# A minibinder against an Amycolatopsis DUF3558 protein

An exposed leucine, sitting with neighbouring valines on a short helix, marked the binding site on the target, a DUF3558 domain-containing protein from Amycolatopsis. The binder was a 74-residue miniprotein. Nothing was tested at the bench: all structures and binding effects were computed.

Target sequence: MNKLTATTLLVAVAASLAACSGETGGNPRPAEPAASTGATGSSAADQPGGPKIANPLDVSPYLGNPCELTPLPKLAAAGYTEPGEPKTEDDVAKVLAGPSCHWSGAEPGVGMTVQVQTGNRDSGIGGVAGLEKAKQSRQLGFLEQTEDIGGYPAYFAGQSDRRATGNCGLAVGIADDLTFTVTSLGYQGAQDSCENSVRVAGIVIDTLKGGA

Starting binder: QEVHPLPGAQILPDEVKELFKPEKLKTEEARKKAKDFLVSKGLPEVFATKLVEVTLKGYVIEKDKDGITVLVKQ

Predicted complex (target, then binder):
């Protein structure tokens, strides 16, 4: 439909190079590179609110049944063949932490938990930005970036770094204000515990992308 | 019996265990003092309020045998 000038298409020939401006107008980026794109170490990742998650994932279908974030058949290769135990209705889950699911492994003391950090979101300290602030304030013992999981930023994190003793927590940013964590406990060391946390985080991401 | 790791792997000041007991938080003044203490240590007021709330529901702060800070239902 456009505007112009169906009949004045004649002018449009020369002004179809004014279409140059139409093409340009299709891309109005105020960040005017001058400020954002040309910014050196002050990219968008350094702005208030921390890094932005371009394609946020929707956890709402899973808040009442968080064990569905990792369908049990997909956990068999990780050594988990029993259904998980959800934690959604206790006071800590509702008030402070958010919903979670725990699976016990085949060996005594081996297990893992997937937690959606809605409590941090609701307290104003959610997302990767919240983890970075917690580390800076010494409210988090360590925070170590690792490879993205399915295109989402991921960090090993915890009150203390216990990976060498088989306890590996991995946080993944899935919205500007929201992370989930996978915590593997009771493994042999850093290699097997963190490999499990990374594998399971990938399953969670696949589920949230609609691969349920 | 019911044990929860703190969300976000928070490190709490050592004094928190003694301040955040259900019997210590029975008055509004005591609750405000406990919250103000956490805020003075750099924790958000919303978090401090929620920690008071779970304490009043019977959760206390402990360390497990590995030294990790946890919430335990009395």
């Amino acid at each position: 439909m456009n505007k112009l000038t169906a009949t004045t298409l004649l002018v449009a020939v020369a002004a179809s190079l004014a279409a140059c401006s139409g093409e340009t107008g299709g891309n109005p980026r105020p960040a005017e590179p001058a400020a954002s794109t040309g910014a050196t170490g002050s990219s968008a990742a350094d702005q208030p609110g921390g890094p932005k998650i371009a394609n946020p994932l929707d956890v709402s279908p899973y808040l009442g049944n968080p064990c569905e974030l990792t369908p049990l058949p997909k956990l068999a290769a990780a050594g988990y063949t029993e259904p998980g135990e959800p934690k959604t209705e206790d006071d800590v889950a509702k008030v402070l932490a958010g919903p979670s699911c725990h699976w016990s492994g085949a060996e005594p003391g081996v297990g893992m938990t997937v937690q959606v950090q809605t409590g941090n979101r609701d307290s104003g300290i959610g997302g990767v930005a919240g983890l970075e602030k917690a580390k800076q304030s010494r409210q988090l013992g360590f925070l170590e970036q690792t490879e993205d999981i399915g295109g989402y930023p991921a960090y090993f994190a915890g009150q203390s770094d216990r990976r060498a003793t088989g306890n590996c927590g991995l946080a993944v940013g899935i919205a500007d204000d929201l992370t989930f964590t996978v915590t593997s406990l009771g493994y042999q060391g850093a290699q097997d515990s963190c490999e499990n946390s990374v594998r399971v985080a990938g399953i969670v991401i696949d589920t949230l992308k609609g691969g349920a | 019996q019911e044990v929860h790791p703190l969300p976000g792997a928070q490190i709490l000041p050592d004094e928190v265990k003694e301040l955040f007991k259900p019997e210590k938080l029975k008055t509004e003044e005591a609750r405000k003092k406990a919250k103000d203490f956490l805020v003075s240590k750099g924790l958000p007021e919303v978090f401090a309020t929620k920690l008071v709330e779970v304490t009043l529901k019977g959760y206390v702060i402990e360390k497990d045998k590995d030294g990790i800070t946890v919430l335990v239902k009395q």

That leucine, target L96, lay with V92 and V95 against the binder's third helix. The binder's N-terminal loop ran from target D90 toward Q139 and Q159, and its second strand reached target R162. Each candidate was made from the running best and compared with it. All substitutions were in the binder.

## 1. F47Y/V54P

In the third helix, F47 rested on target L96, and V54 on target V92, V95 and L96. The pair was predicted to diminish binding sharply, so the starting design stayed. No reliable pose emerged. Proline probably disrupted the helix, and tyrosine's hydroxyl may have suited the nonpolar surface poorly.

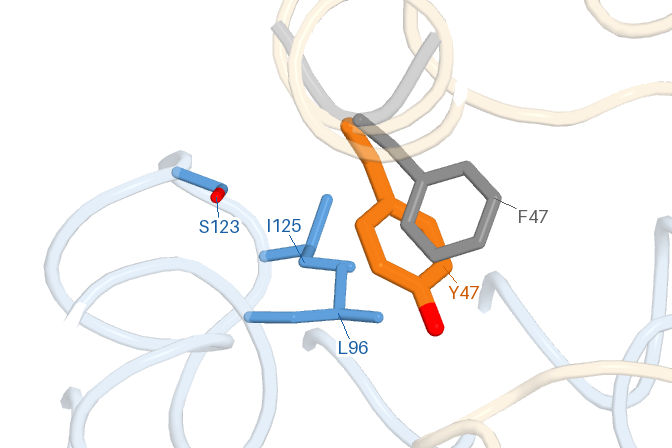
F47Y near target L96, S123 and I125, with the old side chain gray, the new one orange and target residues blue. Throughout, dashed lines are the polar contacts of just the one model drawn; some don't hold up in repeat predictions, and the text doesn't count them.

## 2. V46H/I68T

V46 touched target S123, while I68, in the second strand, lay against target R162. This candidate was predicted to be strongly deleterious, and it could not be placed with confidence. Both positions had traded a nonpolar side chain for a more polar one, which plausibly cost packing.

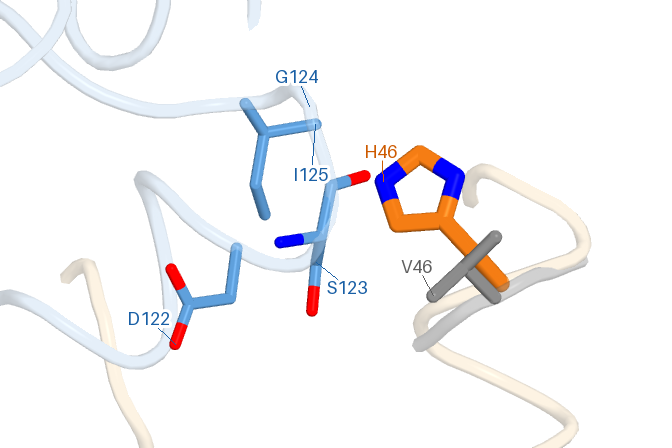
V46H beside target D122, S123, G124 and I125.

## 3. E2K/Q10Y

E2 sat against the similarly charged target D90, and the backbone of Q10 hydrogen-bonded to target Q159. The predicted effect was neutral, and neither substitution was kept. In a shifted pose, K2 found no stable partner, while Y10 retained the backbone bond and reached target I125, A134 and Q139. Any gain from that packing may have been offset elsewhere.

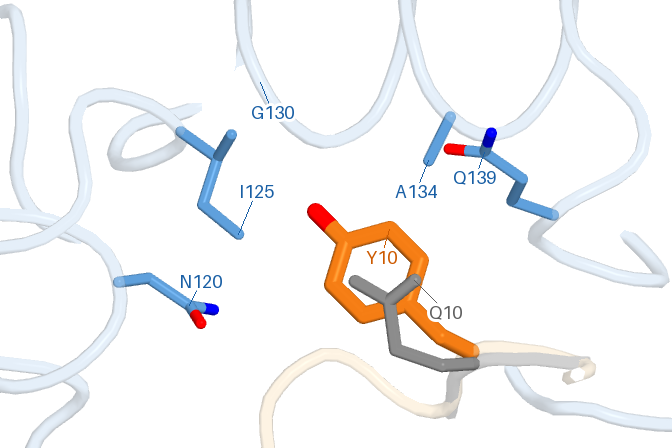
Q10Y among target I125, A134 and Q139.

## 4. P44S/V46L

P44, just before the third helix, leaned on target I125, and V46 on target S123. Together the substitutions were predicted to be harmful. S44 hydrogen-bonded to the backbone of target S123, which L46 still touched. However, the proline's packing disappeared, as did binder K50's bond to S123 and binder A9's contact with target Q159. The new hydrogen bond apparently did not repay the losses.

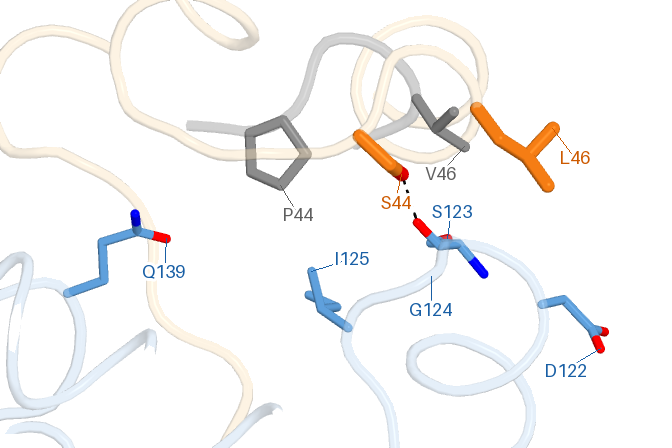
P44S/V46L with target S123, I125 and Q139.

## 5. K50T/K57N

K50 lay across target V95 and L96 and hydrogen-bonded to target S123; K57 touched target D91. Binding was predicted to diminish greatly, and the pose became uncertain. Lysine offers a long hydrocarbon stem as well as a charge, and the shorter replacements may have lacked its reach.

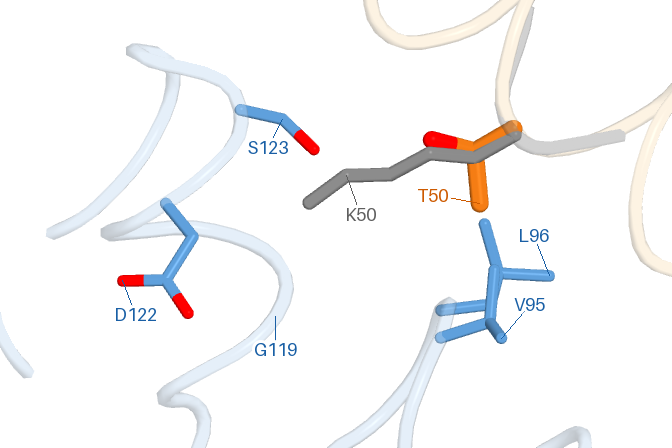
K50T laid onto the earlier pose, near target V95, L96 and S123.

## 6. K57F/Y59T

K57 met target D91, and Y59, in the first strand, covered target V92. This pair was predicted to be deleterious and gave no dependable pose. Removing a positive charge beside an aspartate, or an aromatic cover from a valine, could have been responsible.

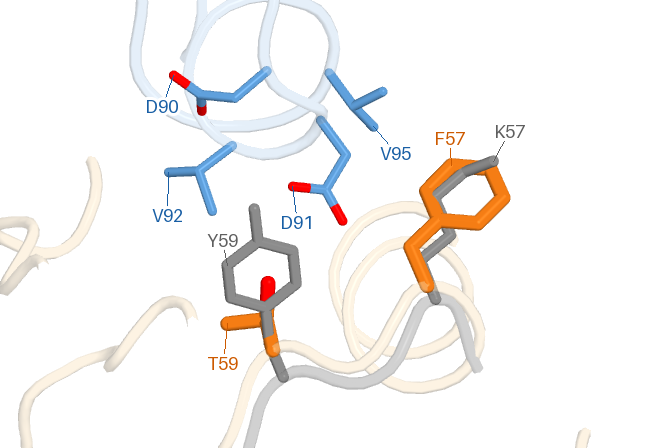
K57F/Y59T facing target D90, D91, V92 and V95.

## 7. E2K/L51Q

E2 adjoined target D90, whereas L51 only grazed target L96. The candidate was predicted to diminish binding. K2 had no lasting contact, and Q51 remained marginal. The binder moved, losing H4's bond to target D90, P7's contact with target A97 and A9's with target G158. A polar residue at 51 may have disturbed the binder's own packing.

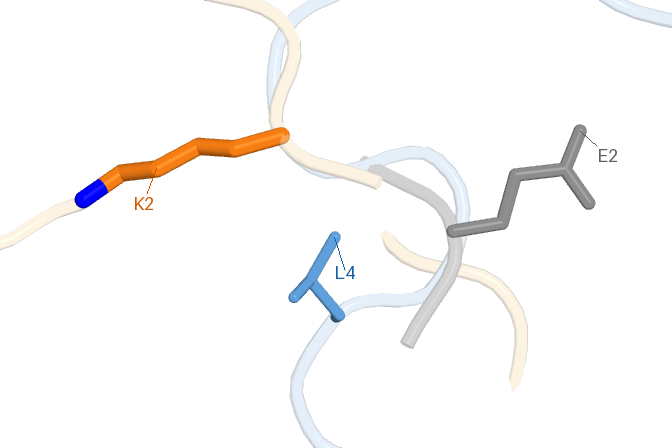
E2K with target L4, the old binder laid onto the new pose.

## 8. Q10N/K50M

Q10 bonded through its backbone to target Q159, while K50 spanned target V95, L96 and S123. These substitutions were predicted to be very harmful. No convincing complex was modelled. Methionine roughly preserves lysine's length, so the amino group may have mattered, although its loss was not tested alone.

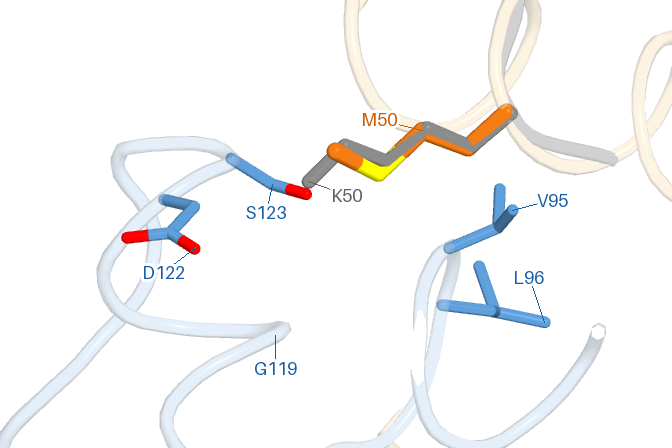
K50M laid onto the earlier pose, beside target V95, L96, D122 and S123.

## 9. Q10I/E23D

Q10 supplied the backbone bond to target Q159; E23 had no regular contact with the target. The pair was predicted to be harmless but offered no gain, so the starting design remained the running best. I10 kept the bond, D23 stayed uninvolved, and binder K50 slipped off target L96. A main-chain bond can survive a new side chain, which probably explained the tolerance.

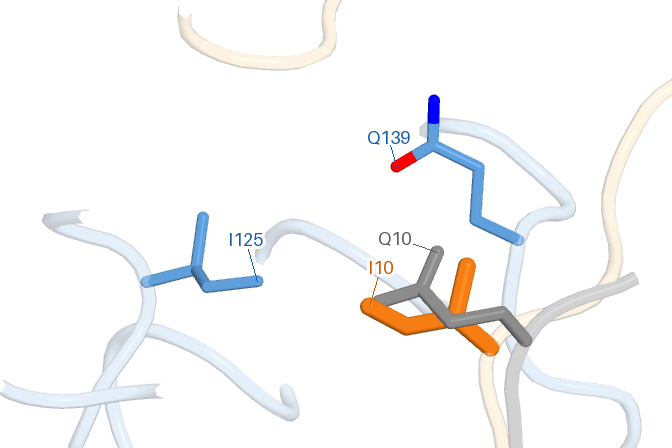
Q10I near target I125 and Q139.

## 10. H4P/P44W

H4 touched target K87 and V92 and hydrogen-bonded to target D90, while P44 sat on target I125. The prediction was strongly deleterious, with the binder's placement unresolved. Proline could not reproduce histidine's side-chain bond, and tryptophan may have been too bulky at 44.

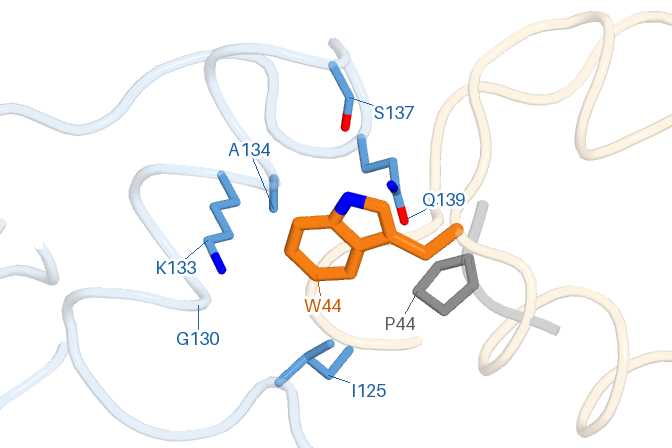
P44W among target I125, K133, A134 and Q139.

## 11. A34V/E53N

A34, in the second helix, made no consistent target contact, and E53 lay against target V95. Changing both was predicted to be harmful. Without a trustworthy pose, the cause remained unclear; asparagine may have fallen short of V95, or valine crowded the binder's fold.

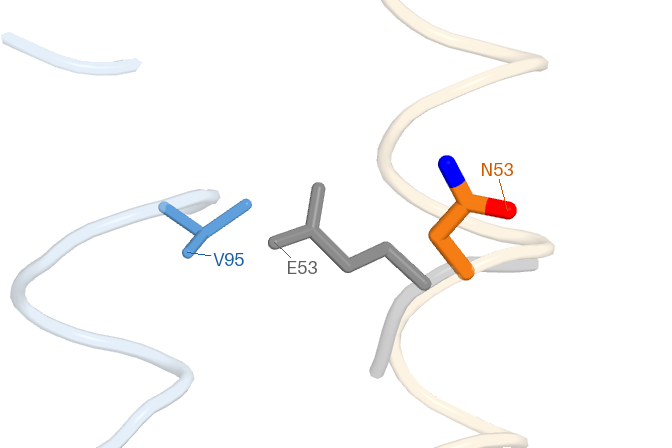
E53N beside target V95.

## 12. L6R/K57Q

L6 brushed target L96 and Q159, and K57 rested on target D91. This candidate was predicted to diminish binding severely and yielded no reliable arrangement. Adding a charge near the exposed leucine and removing one near the aspartate were both plausible costs.

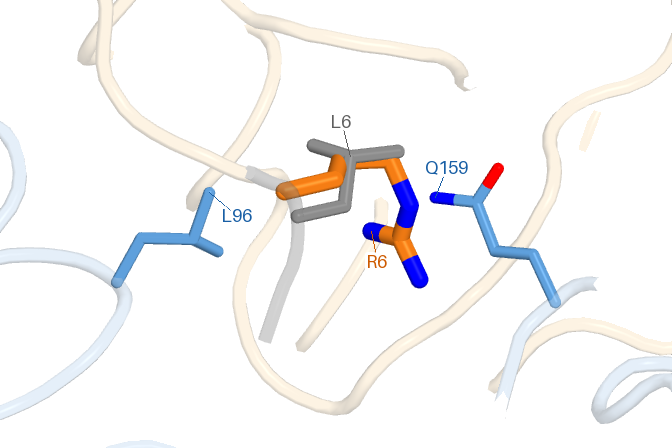
L6R laid onto the earlier pose, near target L96 and Q159.

## 13. F47N/K50R

F47 and K50 both covered target L96, with K50 also reaching target V95 and S123. Their replacement was predicted to be highly deleterious, leaving the pose in doubt. Arginine preserved the charge, which made the lost aromatic ring a natural suspect, but arginine's broader tip might also have fitted badly.

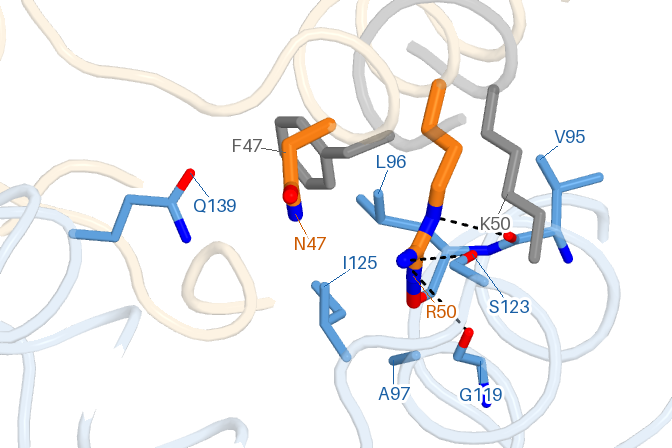
F47N/K50R with target V95, L96, S123 and I125.

## 14. Q10N/T69Q

Q10 and the second-strand residue T69 each hydrogen-bonded through the backbone to target Q159. The pair was predicted to be beneficial and became the running best. Both bonds persisted, and binder F47 gained contact with target I125. Meanwhile, binder A9 left target Q159, and binder K50 lost target L96 and its bond to S123, suggesting that those interactions were dispensable. These mixed changes did not clearly explain the gain.

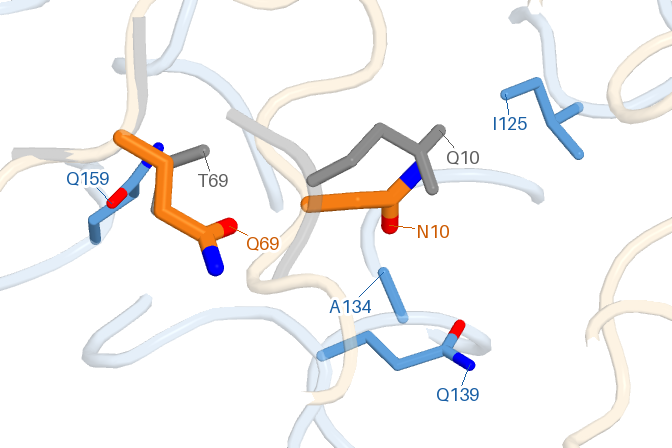
Q10N/T69Q near target I125, Q139 and Q159, the old binder laid onto the new pose.

## 15. N10Q/V46I

N10 held the backbone bond to target Q159, and V46 touched target S123. Restoring glutamine while enlarging the valine was predicted to boost binding, and this candidate became the running best, with T69Q retained. Both positions kept their partners, so the contacts offered no clear explanation. Isoleucine may have fitted more snugly while preserving valine's branching near the backbone.

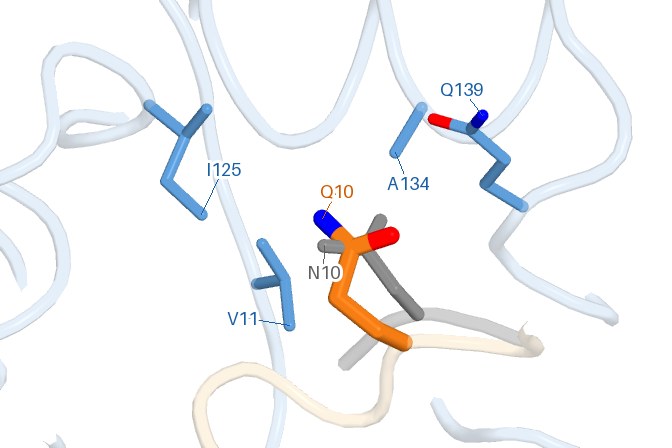
N10Q beside target I125, A134 and Q139.

## 16. P7K/K50A

P7 nestled against target L96 and A97, and K50 now touched only target V95. The substitutions were predicted to be severely harmful, and no credible pose remained. Lysine at 7 probably loosened the loop and brought charge to a nonpolar patch, while alanine at 50 may have left V95 uncovered.

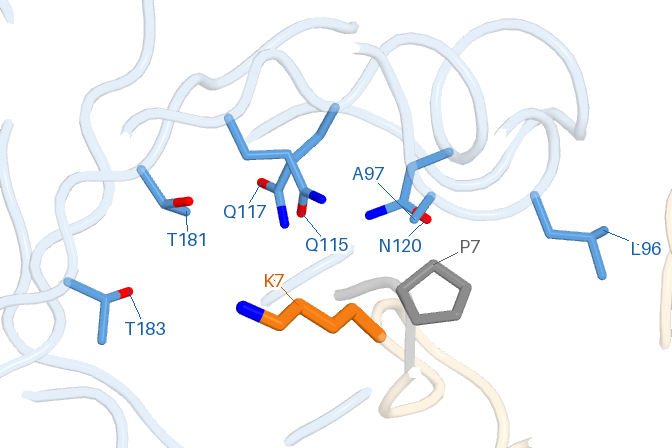
P7K near target L96, A97, Q117 and N120.

## 17. E2N/G8I

E2 remained near the negative charge of target D90, and G8 skimmed target Q117, N120 and L140. Binding was predicted to diminish, leaving candidate 15 as the running best. N2 had no steady partner, I8 pressed against target Q117, and binder H4 gained target K87 as the pose shifted. Despite the added contacts, the loop may have needed glycine's small size or backbone freedom.

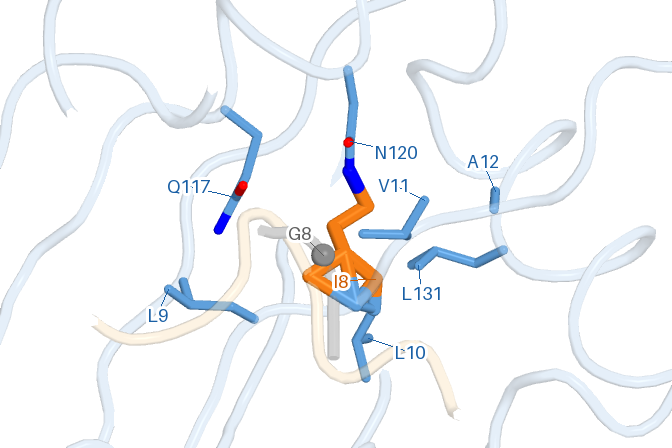
G8I with target Q117, N120 and L131.

## 18. Q10F/L43F

Q10 made its backbone bond to target Q159, and L43 lay on target Q139. This pair was predicted to be helpful and was carried forward. F10 kept the bond and settled against target I125, L131 and A134, while F43 stayed on target Q139. The pose shifted, and binder G8 gained a backbone bond to target Q117. Covering that nonpolar patch probably contributed. However, tyrosine had reached part of it in candidate 3 without a net gain, and neither phenylalanine was tried alone.

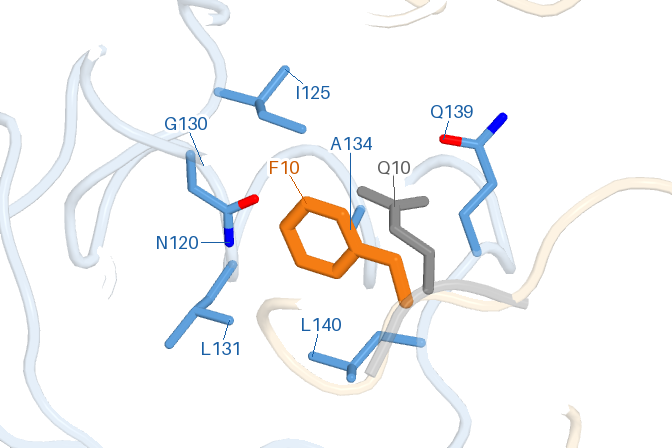
Q10F among target I125, L131, A134 and Q139.

## The final design

Candidate 18 was the overall best, differing from the start by Q10F/L43F/V46I/T69Q. Together these substitutions were predicted to boost binding greatly, and the interface was modelled with confidence.

Final binder: QEVHPLPGAFILPDEVKELFKPEKLKTEEARKKAKDFLVSKGFPEIFATKLVEVTLKGYVIEKDKDGIQVLVKQ

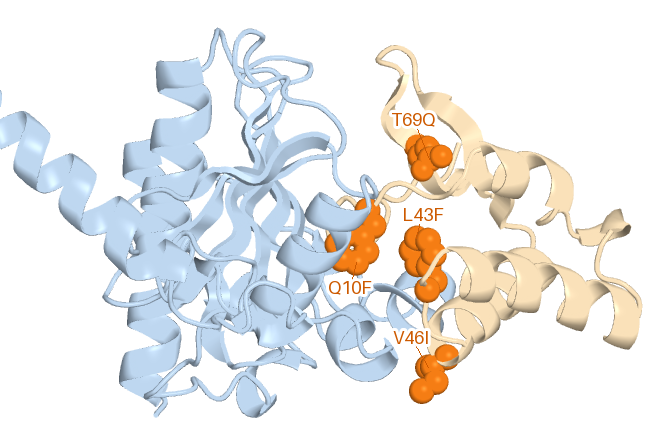
The whole final complex, with the target pale blue, the binder pale orange and side chains that differed from the start as orange spheres.

## What this target wanted from a binder

The predictions favored nonpolar cover for target V92, V95 and L96, supplied by binder P7, F47, V54, Y59 and L71 and the stems of K50 and E53. Beside it, binder P44, I46 and F47 fitted the target loop bearing S123 and I125. Every candidate that replaced F47, K50 or K57 was predicted to bind less well, although substitutions always came in pairs, so individual roles remained inferences.

The target's glutamines were met largely by binder backbone: position 8 bonded to Q117, 11 and 41 to Q139, and 10 and 69 to Q159. Position 10 accepted varied side chains, and the favored design combined phenylalanine there, against target I125, L131 and A134, with phenylalanine at 43 and glutamine at 69. At the edges, binder K57 and D66 formed salt bridges with target D91 and R162, respectively.

The predictions argued against proline within the third helix, polar replacements at 47 or 68, positive charge at 6 or 7, bulk at 8 or 44, and shorter side chains at 50, 53 or 57. They favored preserving the cover over the exposed leucine while extending nonpolar packing around target I125.